# Side-chain replacements in a minibinder against a Sphingomonas endonuclease

The target is a Uma2 family endonuclease from Sphingomonas.

Target sequence: MLSPVEYPLLSAEDFLDINFGDRKAELDNGVIRMMAGGTARHVLVQGNILVALASRLRDSDCTPFTSIMAAQTHAYSVRYPDVTIYRSGSGREHDDARAFDDPVVIFEVMSAGTSRTNLVVKLEEYTALESVDTIVFVDIARERLRVIQRTGVGA

Starting binder: RLSLAEWIAAALDDILDLLGSELDPPDDDDDIFSPLRALARRSSGVTRVVIDFDLRGEEVVVTLFGDDDDDDDDDDERVIRRYRFRFSELRRR

Modelled complex:
Amino acid sequence: MLSPVEYPLLSAEDFLDINFGDRKAELDNGVIRMMAGGTARHVLVQGNILVALASRLRDSDCTPFTSIMAAQTHAYSVRYPDVTIYRSGSGREHDDARAFDDPVVIFEVMSAGTSRTNLVVKLEEYTALESVDTIVFVDIARERLRVIQRTGVGA
Amino acid sequence: RLSLAEWIAAALDDILDLLGSELDPPDDDDDIFSPLRALARRSSGVTRVVIDFDLRGEEVVVTLFGDDDDDDDDDDERVIRRYRFRFSELRRR
């Protein structure tokens, strides 16, 4: 980054080519947002979700991915949900892919420091993706689980 | 009383059964999500189902949303119906 100007909007394509080194960032409507690390409890919950999914989905056409795999929600936003599920049968040429735009199930783990305003924006983005069947929010601090599911007919 | 991690693991199994039910018919009625989804599918005009689990209160709230408003203004989805269940009312284990 050579420009001191911080307001130019970035496309998802250009964002995915940026090397942030040891830092983690997401793209929020063309604006780079640096991401904080998770607590041990956050990571433990994320890991439990991944282990349960991997075991249960072993013989299916669905594959769970960790938060390293990007979900491109539109041309100007790139997210890293804690766990996402994709169908493997849509394309076998994704071995080198750094982002997918067709998640089926999205899990977001929230801790006490998580912004509620940012979650509203993400929810709107995820529900706009026609591939998304189910979104799960895990609220560690409040011990609540919210499942949002598109109806199977006419959705 | 289950810890949060144990509850998420149990709920995750139910969520995975729900995903399987979207692909295949459910094979029994022990799945906590299957009755709730069947309810949503029979409700005319439902476009989204939100299920809120409160682990401390041991209750589930199901909210059925619909697109009754044919003018697509911001945040236009309306609550059509809301149900509240105790965990004991849903689980048969």

All structures and binding changes here are computed predictions, not measurements.

## Trial 1

The starting binder, our first baseline, gets leucine 4 to phenylalanine and glutamate 22 to arginine. Leu4, in its first helix, rests on the target's Ile140, while Glu22, in a loop, lies near the target's like-charged Asp133.

The variant is expected to bind about as well, so neither replacement stays. On the target, Phe4 adds contact with Glu143, and Arg22 forms a salt bridge with Asp133, leans on Gln149 and hydrogen-bonds to the Arg150 backbone. The binder's Ile15 loses the target's Phe107, which may offset the better charge match.

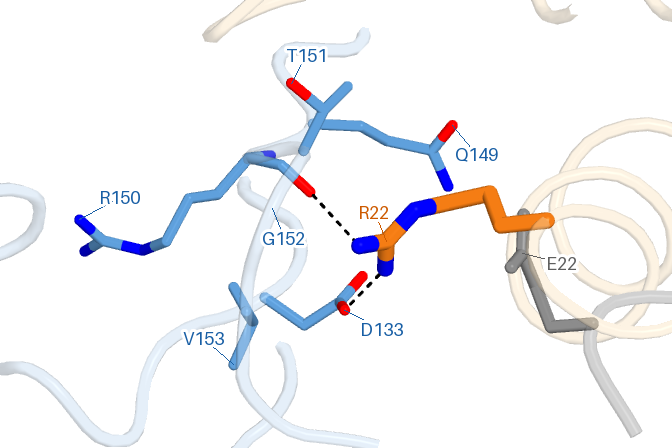
Glutamate 22 to arginine near the target's Asp133, Gln149 and Arg150, with the old side chain gray, the new one orange and target residues blue. These views use one predicted model apiece and draw its polar contacts as dashes; the description keeps to bonds found in a majority of the models.

## Trial 2

Glutamate 22 to arginine is now paired with leucine 19 to isoleucine. Leu19, in the first helix, sits against the target's Val105.

Expected binding is essentially unchanged, and the baseline stands. Arg22 makes the same contacts as before, and Ile19 also reaches the target's Phe107 and Thr134. But the binder's Leu12 and Ile15 both leave Phe107, so the helix seems merely to redistribute its packing.

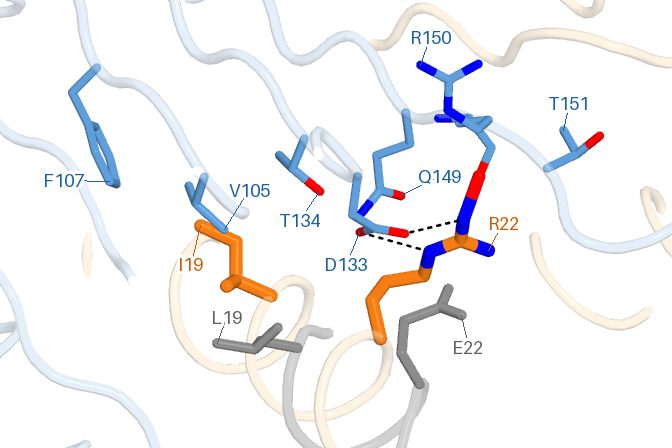
Leucine 19 to isoleucine and glutamate 22 to arginine, with the target's Val105, Phe107, Asp133 and Gln149.

## Trial 3

Leucine 4 to phenylalanine and leucine 19 to isoleucine come together, altering the helix where it meets the target's Ile140 and Val105.

This is expected to be neither a stronger nor a weaker binder, and is set aside. Phe4 spreads over the target's Val138, Asp139, Ile140 and Glu143, and Ile19 adds the target's Phe107. Other helix contacts come and go, suggesting a surface that accepts several hydrophobic shapes.

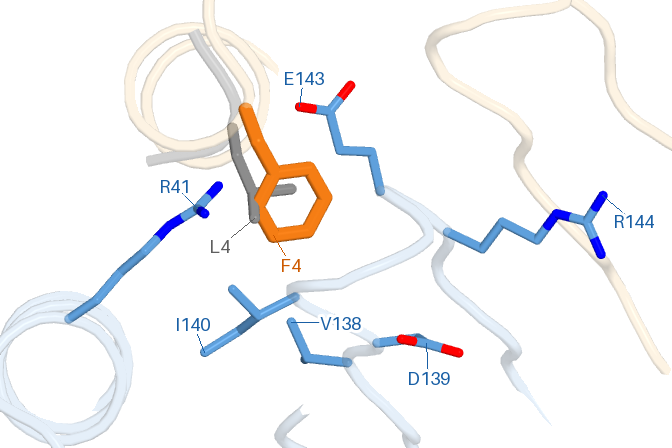
Leucine 4 to phenylalanine beside the target's Val138, Asp139, Ile140 and Glu143.

## Trial 4

The replacements are valine 50 to isoleucine and arginine 56 to glutamate. Val50, in the binder's first strand, lies against the target's Arg146 and Ile148. The binder's Arg56, in the following loop, salt-bridges to the target's Glu143 and hydrogen-bonds to its Ala141 backbone.

Predicted binding holds level, and both are dropped. Ile50 keeps valine's partners, while Glu56 only grazes the target's Glu143 and the binder shifts position. The contacts don't explain why reversing this charge is tolerated.

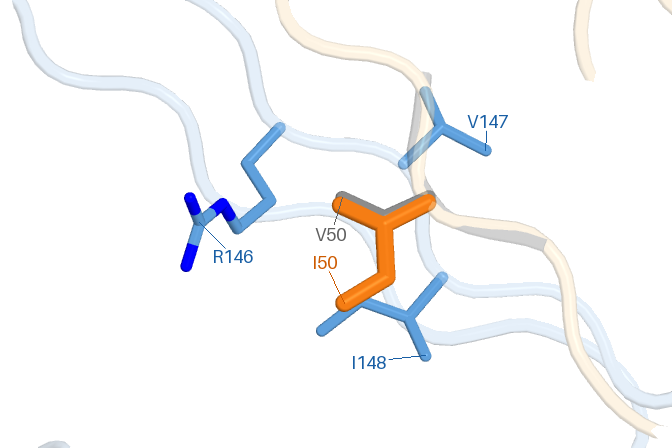
Valine 50 to isoleucine beside the target's Arg146, Val147 and Ile148.

## Trial 5

Next are leucine 23 to methionine and aspartate 54 to serine. Leu23, in a loop, brushes the target's Asp61 and Arg87, and Asp54, in the strand, forms a salt bridge with the target's Arg144.

No real change in binding is expected, so the baseline remains. Met23 grazes the target's Arg56, and Ser54 only skims its Glu143 and Arg144. The lost salt bridge appears dispensable here, perhaps because water competes for such charges.

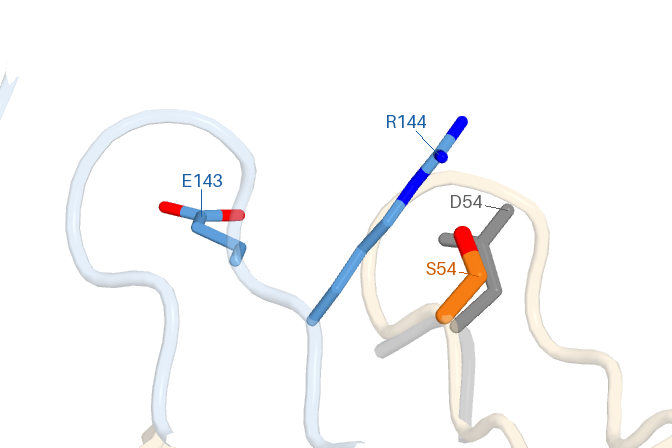
Aspartate 54 to serine near the target's Glu143 and Arg144.

## Trial 6

This trial makes leucine 4 to isoleucine and aspartate 52 to tryptophan. Leu4 contacts the target's Ile140, and the strand residue Asp52 lies against the target's Arg146 in a salt bridge.

The result is expected to be a weaker binder and is discarded. Ile4 scarcely reaches Ile140, and Trp52 lies on the target's Arg144 and Arg146 without balancing their charge. Either the looser helix contact or the missing ion pair could be responsible.

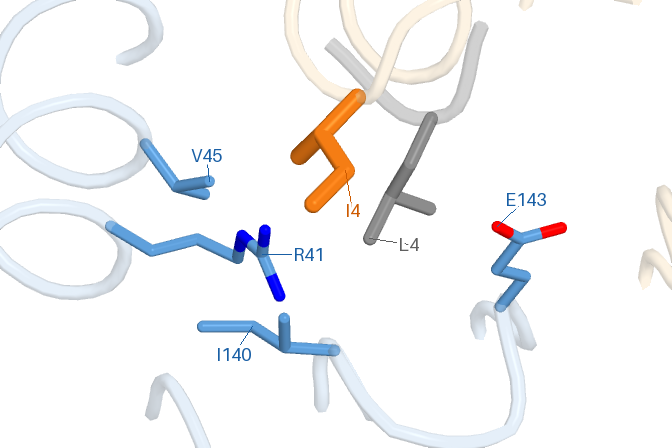
Leucine 4 to isoleucine near the target's Arg41, Val45, Ile140 and Glu143.

## Trial 7

Here we have leucine 16 to alanine, valine 49 to glutamine, phenylalanine 53 to isoleucine and leucine 55 to arginine. The helix residue Leu16 touches the target's Leu53 and Arg56. Val49, Phe53 and Leu55 make backbone hydrogen bonds along the target's strand, with their side chains on its Thr151, Leu145 and Glu143, respectively.

A weaker binder is expected, and the baseline is kept. The backbone pairing survives, but the side-chain packing at all these positions goes. Arg55 takes over the salt bridge to the target's Glu143 from the binder's Arg56 as the pose shifts. The new ion pairs probably cannot make up for so much lost hydrophobic contact.

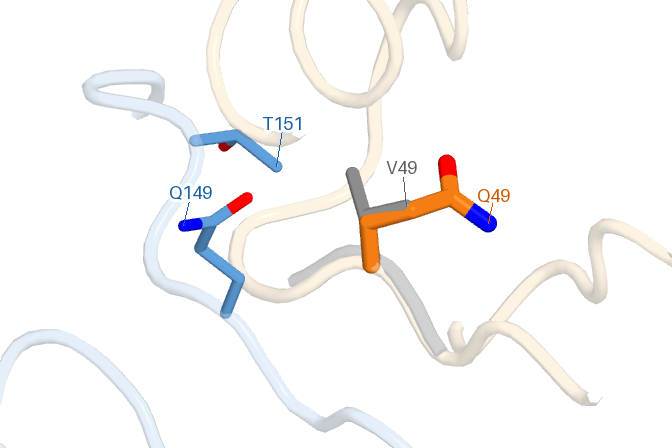
Valine 49 to glutamine beside the target's Gln149 and Thr151.

## Trial 8

The replacements are aspartate 17 to glutamate, glutamate 22 to aspartate, valine 50 to tyrosine and phenylalanine 53 to tyrosine. Asp17, in the helix, has no lasting target contact. Glu22 is near the target's Asp133, Val50 on its Arg146 and Ile148, and Phe53 on its Leu145.

The variant is expected to match the baseline and is not adopted. Neither new acid engages the target, while both tyrosines keep their predecessors' contacts. Position 50 seems to have room for a ring, and position 53 for a hydroxyl.

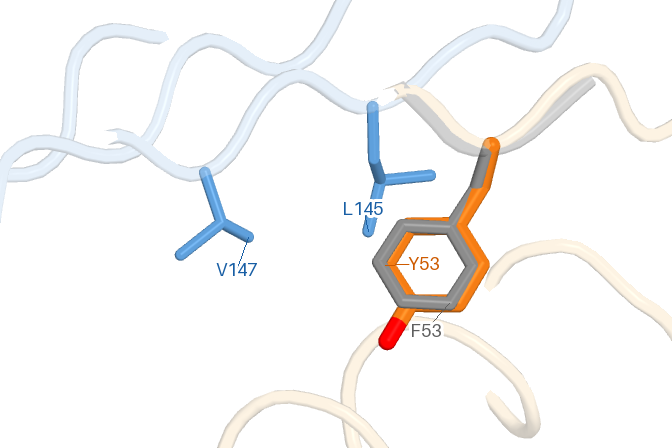
Phenylalanine 53 to tyrosine beside the target's Leu145 and Val147.

## Trial 9

Valine 46 to alanine accompanies valine 50 to threonine. Val46, just before the strand, has a backbone hydrogen bond to the target's Thr151, and Val50 touches the target's Arg146 and Ile148.

Binding is expected to stay about the same, so neither is kept. Despite a shifted pose, Ala46 preserves the bond, which needs no particular side chain. Thr50 retains only Ile148, another sign that position 50 is permissive.

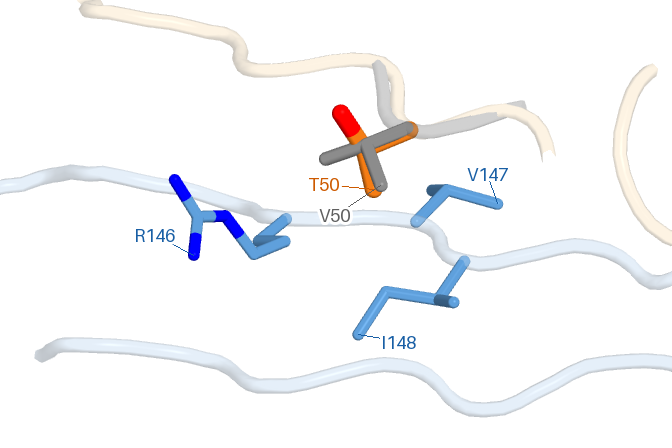
Valine 50 to threonine beside the target's Arg146, Val147 and Ile148.

## Trial 10

This trial combines aspartate 13 to glutamate, valine 50 to phenylalanine, phenylalanine 53 to glutamate and arginine 56 to tyrosine. Asp13, in the helix, salt-bridges to the target's Arg56. The others contact the target's strand at Arg146 and Ile148, at Leu145, and at Glu143, respectively.

It is expected to be a much weaker binder and is rejected. No reliable bound arrangement emerges, so there are no new contacts to read. Putting a charge against the target's hydrophobic Leu145 is a plausible cause, though it is not isolated.

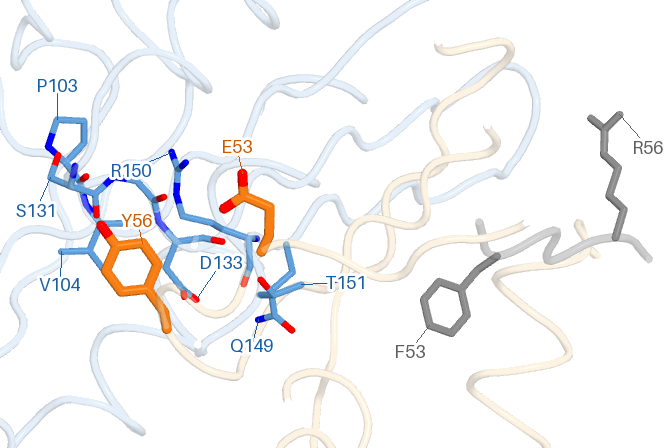
Phenylalanine 53 to glutamate and arginine 56 to tyrosine, overlaid on the baseline's pose, with the target's Val104, Asp133, Gln149 and Arg150.

## Trial 11

The replacements are alanine 5 to glutamate, tryptophan 7 to phenylalanine, arginine 37 to histidine and valine 49 to methionine. Ala5 grazes the target's Asn48. Trp7, in the first helix, and Arg37, in the second, have no persistent target contact. Val49 pairs with the target's Gln149 backbone and touches its Thr151.

This variant is expected to be a stronger binder and becomes the baseline. Phe7 settles on the target's Leu145, and His37 hydrogen-bonds to the target's Gln149. Glu5 stays peripheral, and Met49 keeps only the backbone pairing. Bringing idle positions into the interface may explain the gain, but no single replacement can be credited.

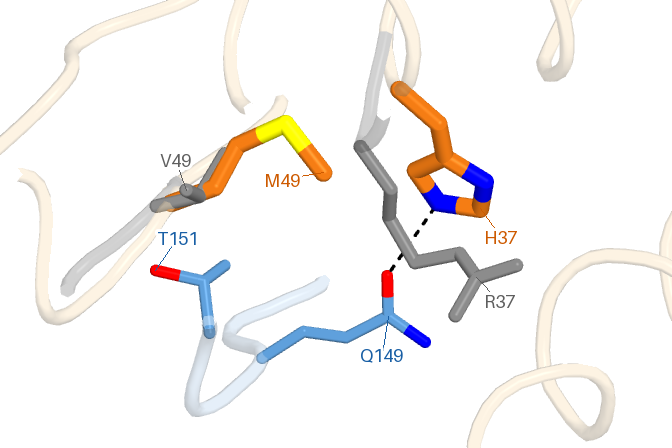
Valine 49 to methionine and arginine 37 to histidine near the target's Gln149 and Thr151.

## Trial 12

The new baseline receives leucine 12 to aspartate, aspartate 14 to serine, histidine 37 to phenylalanine and arginine 56 to methionine. In the first helix, Leu12 rests on the target's Leu53 and Phe107, and Asp14 brushes its Gln149. His37 bonds to that glutamine, and the binder's Arg56 engages the target's Ala141, Arg142 and Glu143.

The prediction is a weaker binder, so none is retained. The pose moves, Asp12 meets the target's Val45 instead, and Ser14 makes no steady contact. Phe37 cannot supply the hydrogen bond, and Met56 touches the target's Glu143 without a salt bridge. A charge facing a hydrophobic patch probably compounds these polar losses.

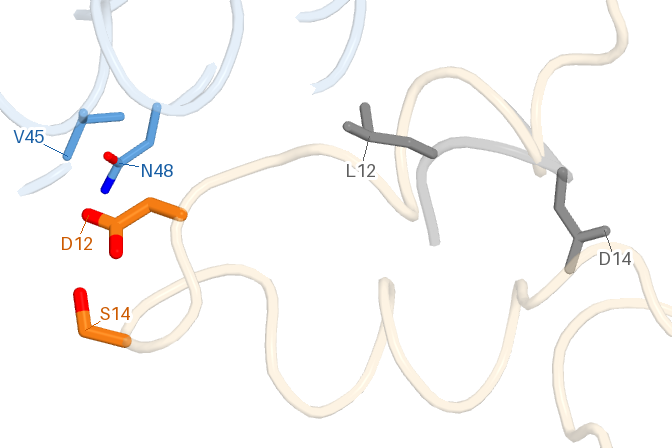
Leucine 12 to aspartate and aspartate 14 to serine, with the target's Val45 and Asn48.

## Trial 13

Next come leucine 19 to isoleucine, valine 50 to isoleucine, phenylalanine 53 to isoleucine and arginine 91 to glutamate. Leu19 touches the target's Val104 and Val105 and has a backbone bond to its Arg87. Val50 and Phe53 sit on the target's strand as before, and Arg91, in the binder's tail, has no steady target contact.

Expect a weaker binder, which leaves the baseline in place. In a shifted pose, Ile19 touches the target's Val105 and Thr134 but loses Arg87, while Ile50 and Ile53 keep their partners. Since isoleucine was tolerated at 19 and 50 earlier, losing the ring at 53 is a suspect, although the contacts don't settle it.

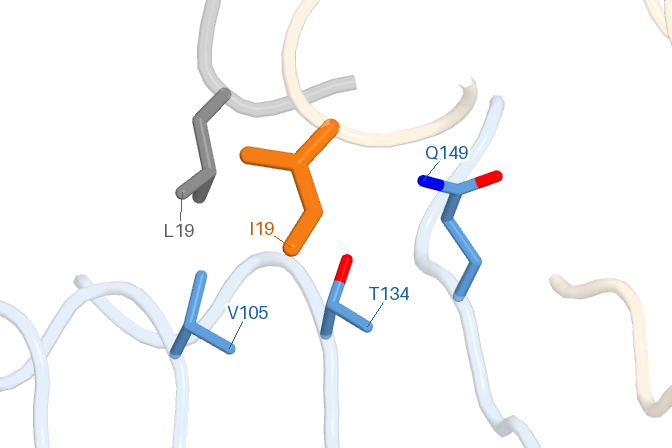
Leucine 19 to isoleucine near the target's Val105, Thr134 and Gln149.

## Trial 14

This trial makes methionine 49 to glutamine, phenylalanine 53 to alanine, aspartate 54 to tyrosine and arginine 56 to tyrosine. Met49 and Phe53 pair with the target's Gln149 and Leu145, while Asp54 and Arg56 salt-bridge to its Arg144 and Glu143.

A far weaker binder is expected, and the variant is dropped. The prediction finds no convincing way for it to dock. Removing the ring and both neighboring ion pairs probably leaves this end of the strand poorly anchored.

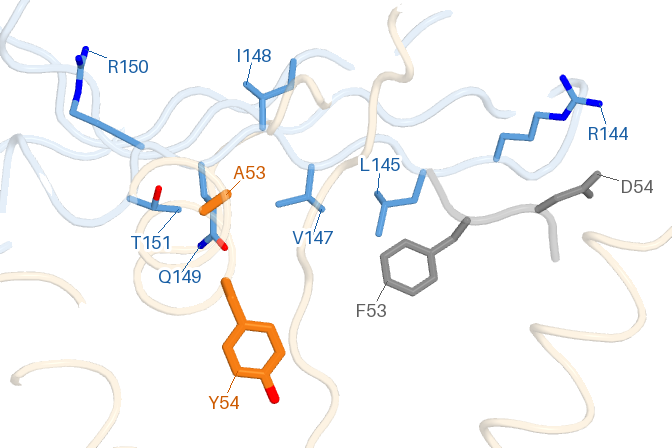
Aspartate 54 to tyrosine and phenylalanine 53 to alanine, overlaid on the baseline's pose, with the target's Arg144, Leu145 and Val147.

## Trial 15

Aspartate 54 to glutamate and arginine 56 to leucine alter the binder residues that salt-bridge to the target's Arg144 and Glu143.

The pair is expected to give a much weaker binder and is not kept. Glu54 still touches Arg144 but loses the salt bridge despite its charge, and Leu56 comes away from the target. Each bridge was expendable on the earlier baseline, so losing both together may be what matters.

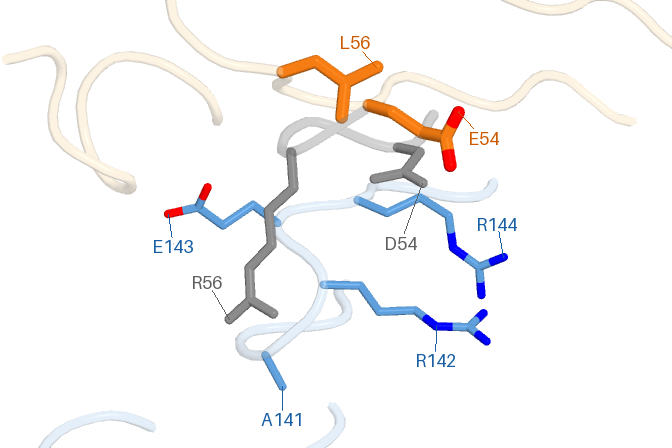
Aspartate 54 to glutamate and arginine 56 to leucine, with the target's Ala141, Arg142, Glu143 and Arg144.

## Trial 16

The replacements are aspartate 13 to alanine and aspartate 54 to asparagine. These acids pair with the target's Arg56 and Arg144, respectively.

Expected binding hardly moves, and the baseline stays. Ala13 loses contact, and Asn54 just brushes the target's Glu143 and Arg144. As in trial 5, the bridge at 54 seems optional while the binder's Arg56 remains.

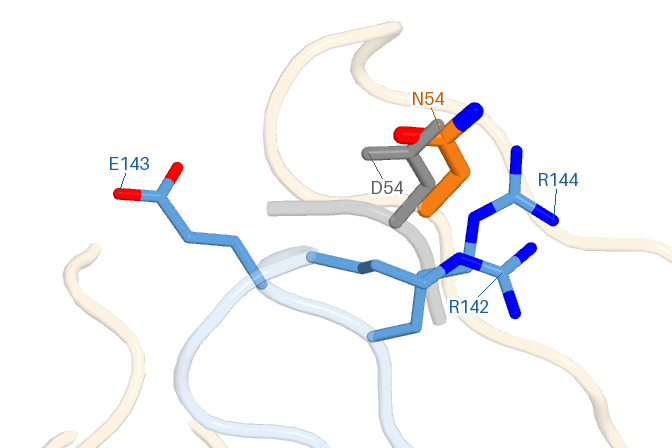
Aspartate 54 to asparagine near the target's Arg142, Glu143 and Arg144.

## Trial 17

Glutamate 22 to arginine returns, with leucine 55 to tyrosine. In this baseline Glu22 has no stable target contact, while Leu55, just past the strand, lies on the target's Glu143 and pairs with its backbone.

The outcome is expected to be a stronger binder, and it takes over as baseline. As the pose shifts, Arg22 regains its contacts with the target's Asp133, Gln149 and Arg150 and adds a backbone bond to its Arg87. Tyr55 keeps the pairing and extends across the target's Arg144 and Leu145. Because Arg22 brought no gain in trials 1 and 2, the broader ring or the changed background may be needed.

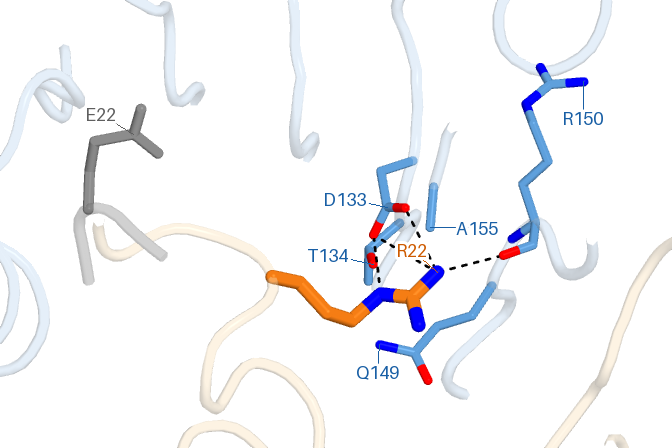
Glutamate 22 to arginine near the target's Asp133, Gln149 and Arg150.

## Trial 18

This trial makes phenylalanine 7 to tyrosine, isoleucine 8 to threonine, leucine 18 to valine and arginine 48 to histidine. On the target, Phe7 now covers Val138, Asp139, Glu143 and Arg144, Ile8 meets Leu44, Val45 and Asn48, and Leu18 touches Val147. The binder's Arg48, in the strand, lies on the target's Ile148, near its like-charged Arg150.

The variant is expected to bind comparably and is not carried forward. Tyr7 hydrogen-bonds to the target's Asp139 and Arg144 backbones, and Val18 keeps its contacts. Thr8 retains only Asn48, and His48 sheds both the repulsion and the packing. Gains and losses plausibly cancel.

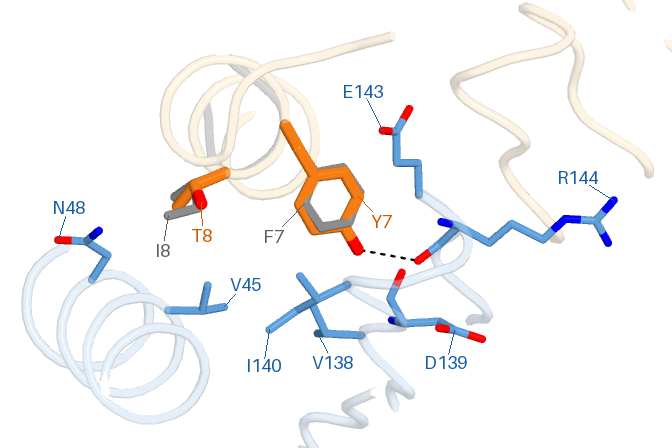
Phenylalanine 7 to tyrosine and isoleucine 8 to threonine, with the target's Asn48, Val138, Asp139 and Arg144.

## The final design and what the predictions favor

The best design comes from trial 17 and carries Glu5, Phe7, Arg22, His37, Met49 and Tyr55. It is expected to be a much stronger binder than the start, with a confidently predicted interface.

Final binder: RLSLEEFIAAALDDILDLLGSRLDPPDDDDDIFSPLHALARRSSGVTRMVIDFDYRGEEVVVTLFGDDDDDDDDDDERVIRRYRFRFSELRRR

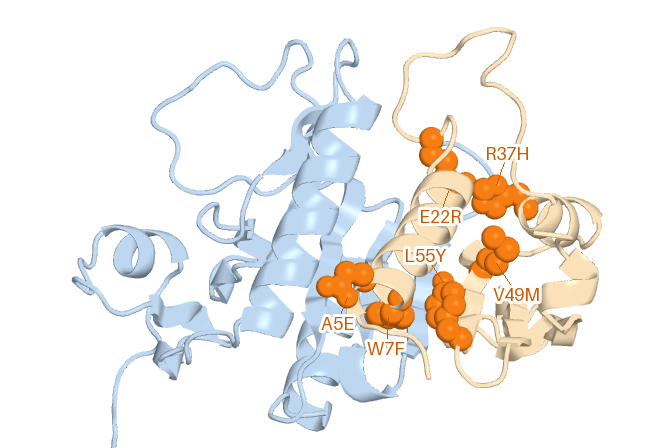
The final complex, with the target pale blue, the binder pale orange and side chains that differ from the start as orange spheres.

The predictions favor a binder strand, around positions 47 to 55, whose backbone pairs with the target from Thr151 to Glu143. Beside it, a helix presents hydrophobic side chains at 4, 7, 8, 12, 15, 16, 18 and 19 to a surface including the target's Leu44, Ile49, Val105, Phe107 and Val138. Binder position 53 does best with an aromatic ring against the target's Leu145, while 50 accepts varied side chains.

The variants expected to bind more strongly bring Phe7 together with a hydrogen-bonding His37 at the target's Gln149, and Tyr55 together with an Arg22 facing the target's Asp133. The binder's Asp52, Asp54 and Arg56 complement the target's Arg146, Arg144 and Glu143.

Though these lessons all come from combined replacements, the predictions argue against a charge at binder position 12 or 53, a non-aromatic residue at 53, stripping several hydrophobic contacts at once, and giving up the salt bridges at 54 and 56 together.